Shaping a nanobody against a STAS domain protein

The target was a STAS domain-containing protein from an Anaerolineales bacterium. The binding site lay toward its C-terminal end, across strands, helices and the loops between them. All structures and effects on binding described here were computed by a model, and none was measured in a laboratory.

Target sequence: MPDETNSRVIWHDDGYIEMTFFGLQSAERLAELIAQAKDMAAAQEQHVNLLIDARRGRVGRDARSFSQMLSVGWVKNLRHVIILISADPLNTEGARESGLIISVLTAALRLRPIYESDETAARTLAASQ

Starting nanobody: EVQLVESGGGLVQAGGSLRLSCAASGFTISDYNAYWYRQAPGKEREWVAAITYQGLRGYADSVKGRFTISRDNSKNTVYLQMNSLKPEDTAVYYCNVNKWRNYLTLDSYWGQGTQVTVSS

The two are predicted to dock like this:
Amino acid sequence: MPDETNSRVIWHDDGYIEMTFFGLQSAERLAELIAQAKDMAAAQEQHVNLLIDARRGRVGRDARSFSQMLSVGWVKNLRHVIILISADPLNTEGARESGLIISVLTAALRLRPIYESDETAARTLAASQ
Amino acid sequence: EVQLVESGGGLVQAGGSLRLSCAASGFTISDYNAYWYRQAPGKEREWVAAITYQGLRGYADSVKGRFTISRDNSKNTVYLQMNSLKPEDTAVYYCNVNKWRNYLTLDSYWGQGTQVTVSS
């Protein structure tokens, strides 16, 4: 069981999509989570925000090349993408690996995300119109 | 020289209003997200409001409906309109602007703070 805490995509009660990543993501798992987020956005009648918490997620080298295959057009009703990042993104190996998942997600989304390190602010912004 | 300078703080009776300003000099804030934080004596600094470079606004629950954050990029200035002030709003208010050039590099500036005191 490589993921002790499940990475997930949920519809948050405050009216936004939340992606949370834990542990090492294979290219297949990342594609699955991205597809779930796309499906949730497509199901909405209005524009919706996406919050991504990738602070504890990582990707393998295969997932990096996979990101170009995932950068198909995003659904038109996705409005803002907010990425929750660590407050102190030092040059440690762990911080670099978390940065790689962020790079893959930003390429796949083809959107200019809003980076936030304050979790309360990030969630409040995600809930805003 | 790069600076953020808050102004507009002071003493006000409960129920009153204040408008805080945060003026940037030496750099342009249009690409920055802007924030107001506050710190009461003996308490941790807490987030109050944010406005992104794209204009998306957010507020802490304790101030929602009473405070309004805004920005005027042509004046290089961020504002906090504070209405219906309560004694609990008494704090030093800090302006912060952040720009993530990428997920690893943060350009961040803080003002010196401005005191807001709300008397009962």

Numbering runs sequentially along each chain and follows no antibody scheme. Substitutions always refer to the nanobody. Each variant was built on and compared with the best design up to that point, called the template.

The variant with Q54H and L104F ranked far lower than the starting design. In CDR2, Q54 had hydrogen-bonded to and rested against target H80, while L104 in CDR3 only grazed target P89 and L90. The variant could not be placed reliably. A stiff histidine ring may have failed to reproduce the flexible glutamine's bond, though the pairing left the cause open.

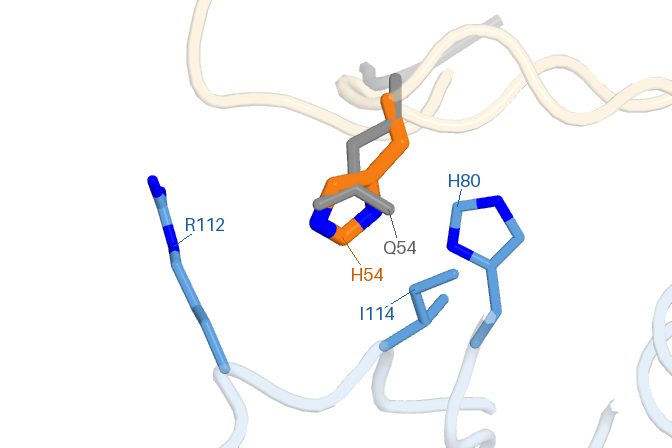
Q54H near target H80, R112 and I114, with the old side chain gray, the new one orange and target residues blue. Throughout, dashed lines are the polar contacts of just the one model drawn; the text counts only contacts that most of the models share.

With Y53E and W100M, predicted affinity decreased sharply. Y53 in CDR2 had hydrogen-bonded to and lain against target R112, and W100 in CDR3 had covered target I85, P89 and Y115. No dependable binding position emerged. Glutamate could in principle pair with arginine, but that possibility evidently did not offset replacing two broad aromatic rings.

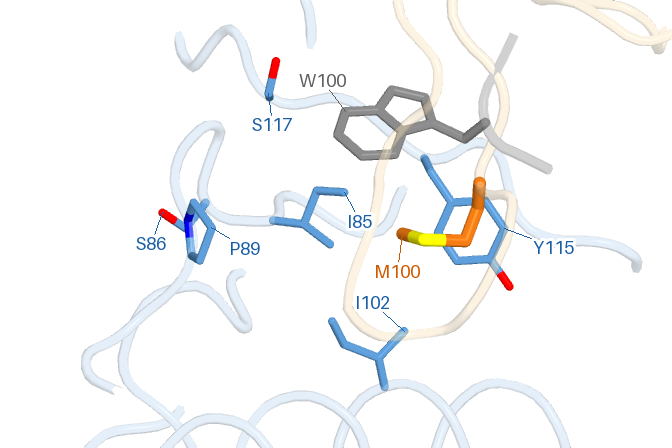
W100M near target I85, P89, I102 and Y115.

Combining Y35N with L104F was expected to enhance affinity, and this variant became the template. In CDR1, Y35 had hydrogen-bonded to target E116, which the shorter asparagine only brushed. F104, however, settled against target A95 and R96, where a flat ring suits a methyl group and arginine's long side chain. Nanobody Y53 also gained a bond to the target P113 backbone, and Q54 moved its packing from target H80 to I114. Neither substitution could be credited alone, but the tolerance of F104 cast suspicion on Q54H in the earlier pair.

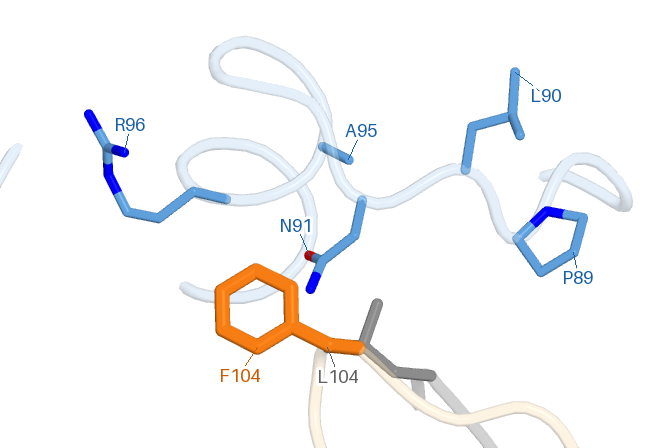
L104F near target P89, L90, A95 and R96.

N35I with G58Q made the modelled interaction much weaker. N35 had sat at the fringe of target E116 and A121, and G58 in CDR2 had scarcely reached target T124, L125 and S128. The model found no convincing arrangement. Isoleucine offers an acidic neighbor no hydrogen bond, and glutamine may have been too long for its space.

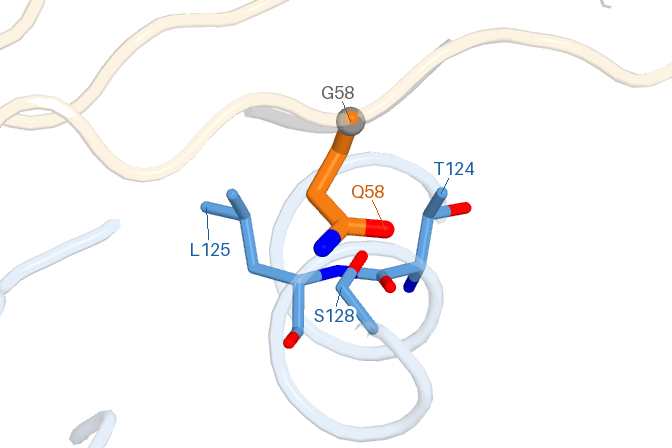
G58Q overlaid on the template's pose, near target T124, L125 and S128.

G58V alone increased predicted affinity and was carried forward. Where glycine had no side chain, valine nestled against T124 and L125 on the target's last helix, apparently filling a small nonpolar gap. The nanobody shifted: N35 now hydrogen-bonded to target E116, framework Y37 met target D118, and W100 reached target G99. In exchange, Y53 lost its bond to target P113, and T52 and Q54 drew away from target L125 and I114, respectively.

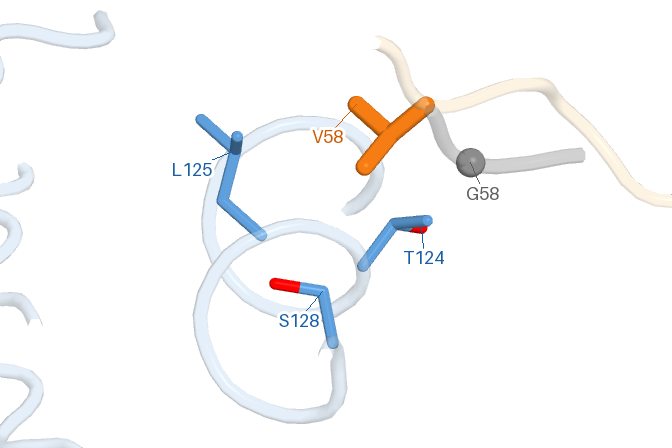
G58V near target T124, L125 and S128.

The pair N35I and F104I ranked far below this template. It removed the amide that bonded to target E116 and the ring that leaned on target R96, and no trustworthy complex was predicted. Both variants containing I35 had now fared badly, suggesting that a branched hydrocarbon was a poor neighbor for the glutamate.

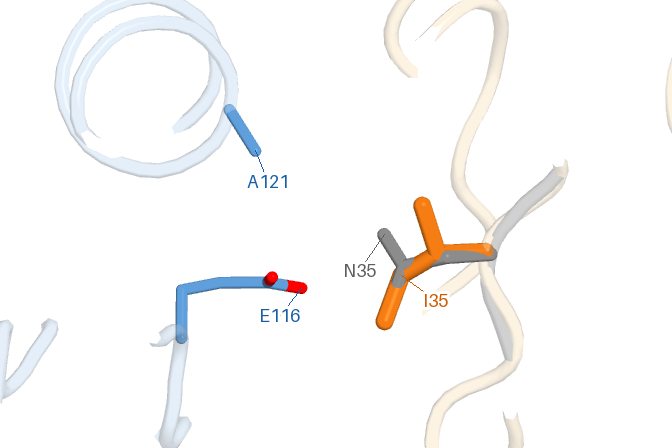
N35I overlaid on the template's pose, near target E116 and A121.

When L56T was joined by K99H, the modelled interaction got stronger, giving a new template. L56 in CDR2 had made nonpolar contact with target H80, L125 and S128, whereas threonine hydrogen-bonded to target R79 and H80. In CDR3, K99 had lacked a steady partner, but histidine lay against target R112, and nanobody N33 gained contact with target I114. Both the new hydroxyl and the removal of a positive charge near arginine could have helped.

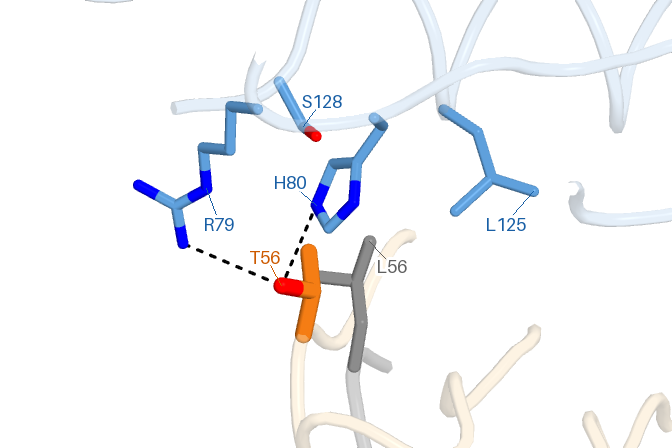
L56T near target R79, H80, L125 and S128.

N33M together with N98E was expected to reduce affinity greatly. Methionine in CDR1 kept asparagine's contact with target I114. In CDR3, however, N98 had rested on target Y115, and its replacement put a negative charge close to target E116. Nanobody L106 also lost touch with target Y115. Repulsion between the two glutamates was the likeliest explanation, although it was not tested separately.

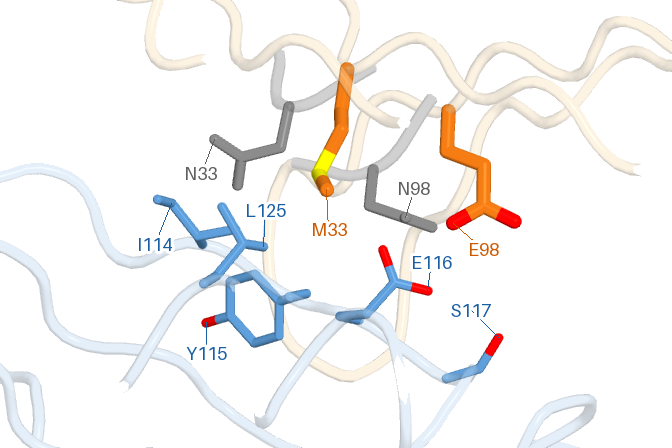
N33M and N98E near target I114, Y115 and E116.

The variant carrying Y53M and Y103S ranked higher and took over as the template. Methionine gave up tyrosine's bond to the target R112 backbone but still lay against that residue, as suits a flexible nonpolar chain. At CDR3 position 103, tyrosine and serine both only skimmed the target. Elsewhere, nanobody N33 gained a bond to target E116, T52 met target H80 and W100 met target I85, while framework W47 left target D118. The benefit may have come from neighbors settling once two bulky rings were gone.

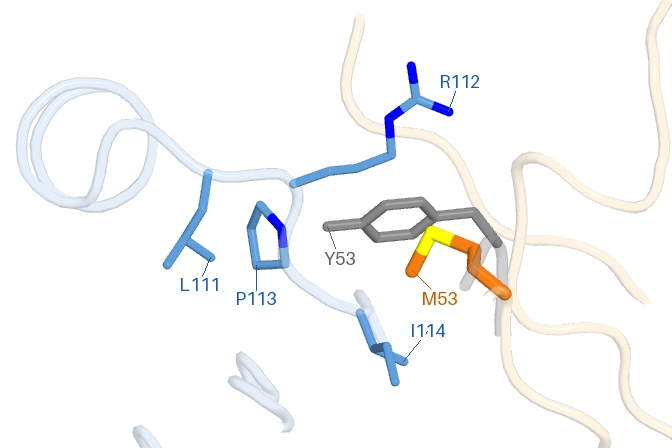
Y53M near target L111, R112, P113 and I114.

Predicted affinity decreased with N33Y and F104G. Tyrosine kept asparagine's contact with target I114 and its bond to E116, and also reached target L125. Nanobody Y37 added another bond to that glutamate. Glycine, though, surrendered the ring's contact with target R96. Losing that side chain and loosening CDR3 may have outweighed the gains.

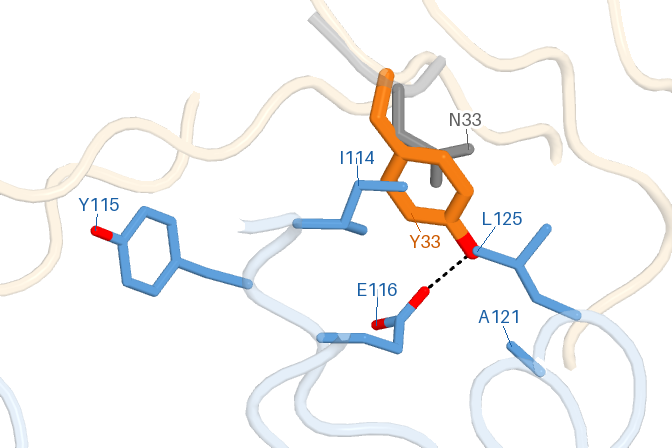
N33Y near target I114, E116 and L125.

V58L, on its own, made the modelled interaction far weaker. Valine had fitted against target T124 and L125, yet with just one more carbon the nanobody had no reliable placement. Together with the results for glycine and glutamine, this suggested a shallow space that accepted a compact side chain but not a longer one.

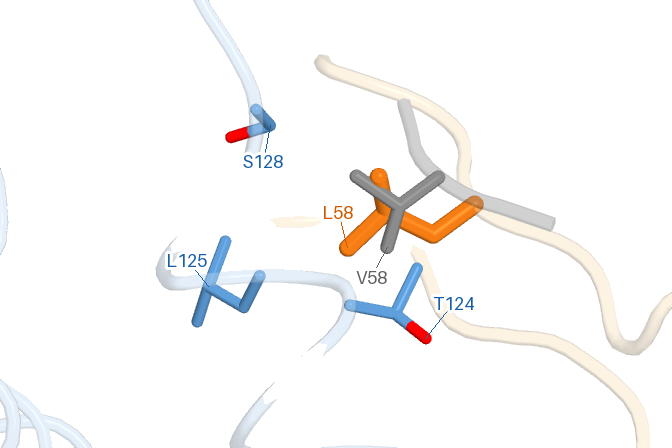
V58L near target T124, L125 and S128.

D31Q and A50E together ranked much lower. D31 in CDR1 had held target R112 through a salt bridge and a backbone hydrogen bond, while A50 in CDR2 lay just within reach of target L125. The prediction gave no credible complex. Neutral glutamine cannot form the salt bridge, and glutamate probably brought unwelcome bulk and charge beside leucine, so either could have been responsible.

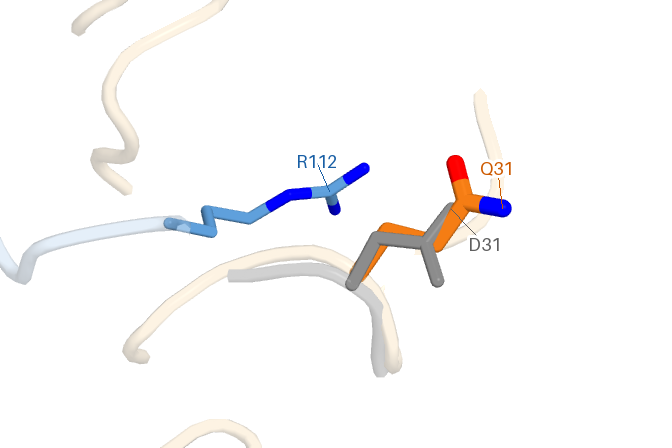
D31Q overlaid on the template's pose, near target R112.

F104I alone left predicted affinity about the same, and the template kept phenylalanine. Isoleucine rested on target A95 instead of R96, so an aromatic ring appeared unnecessary if another sizeable nonpolar group met this helix. Although the template had since changed, this pointed to N35I as the main problem in the earlier N35I and F104I pair.

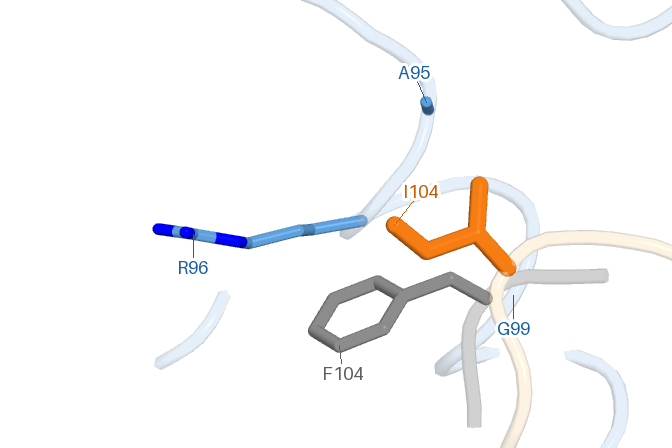
F104I near target A95, R96 and G99.

T56W with W100T was expected to reduce affinity by a large margin. W56 touched target R79, H80 and Q129 but lost threonine's bond to R79. W100 had spanned target I85, G99, I102 and Y115 and bonded to target S103, whereas T100 kept only Y115. Nanobody D31 and N33 each lost a hydrogen bond, and T52 left target H80. Threonine was probably too small to cover the patch, though both substitutions may have contributed.

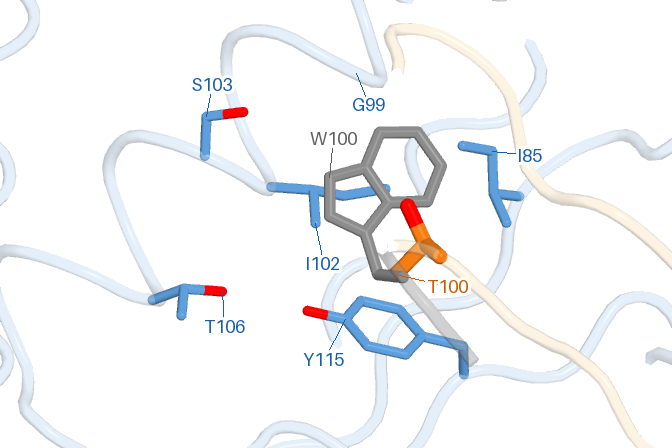
W100T near target I85, G99, I102, S103 and Y115.

The reversion T56L ranked lower. Leucine touched target S128 but gave up threonine's bond to target R79 and contact with H80, and nanobody T52 also slipped off that histidine. This single change supported a small polar residue at 56, independently of K99H.

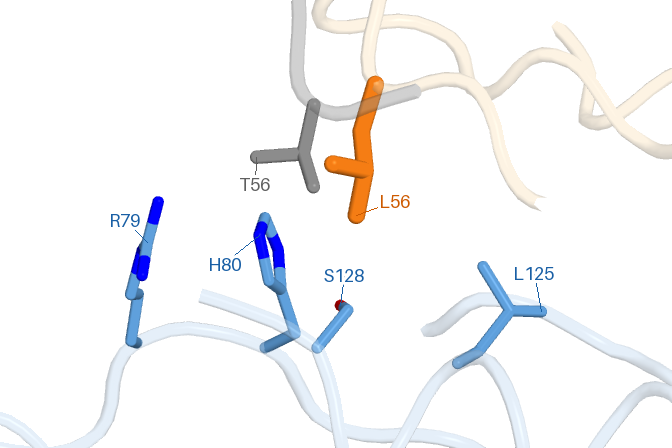
T56L near target R79, H80, L125 and S128.

The best design overall carried Y35N, Y53M, L56T, G58V, K99H, Y103S and L104F. It ranked far higher than the starting nanobody, and its interface was predicted with confidence.

Final nanobody: EVQLVESGGGLVQAGGSLRLSCAASGFTISDYNANWYRQAPGKEREWVAAITMQGTRVYADSVKGRFTISRDNSKNTVYLQMNSLKPEDTAVYYCNVNHWRNSFTLDSYWGQGTQVTVSS

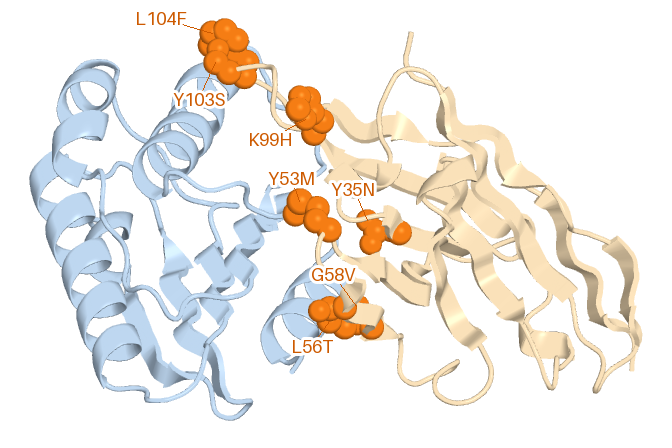
The final complex, with the target pale blue, the nanobody pale orange and side chains differing from the start as orange spheres.

Against this target, the predictions favored polar partners for the charged residues: nanobody D31 for target R112, N33 and N35 for target E116, and T56, supported by T52 and Q54, for target R79 and H80. They also favored nonpolar groups of the appropriate size: a broad W100 over target I85, I102 and Y115, a compact V58 against target T124 and L125, and phenylalanine or isoleucine at 104 beside target A95 and R96. Framework W47 covered the target's last helix, and methionine sufficed at 53 against target R112. The clearest things to avoid were leucine at 56 or 58. Evidence from paired substitutions also argued against isoleucine at 35, a negative charge at 98, removing the charge at 31, and shrinking W100.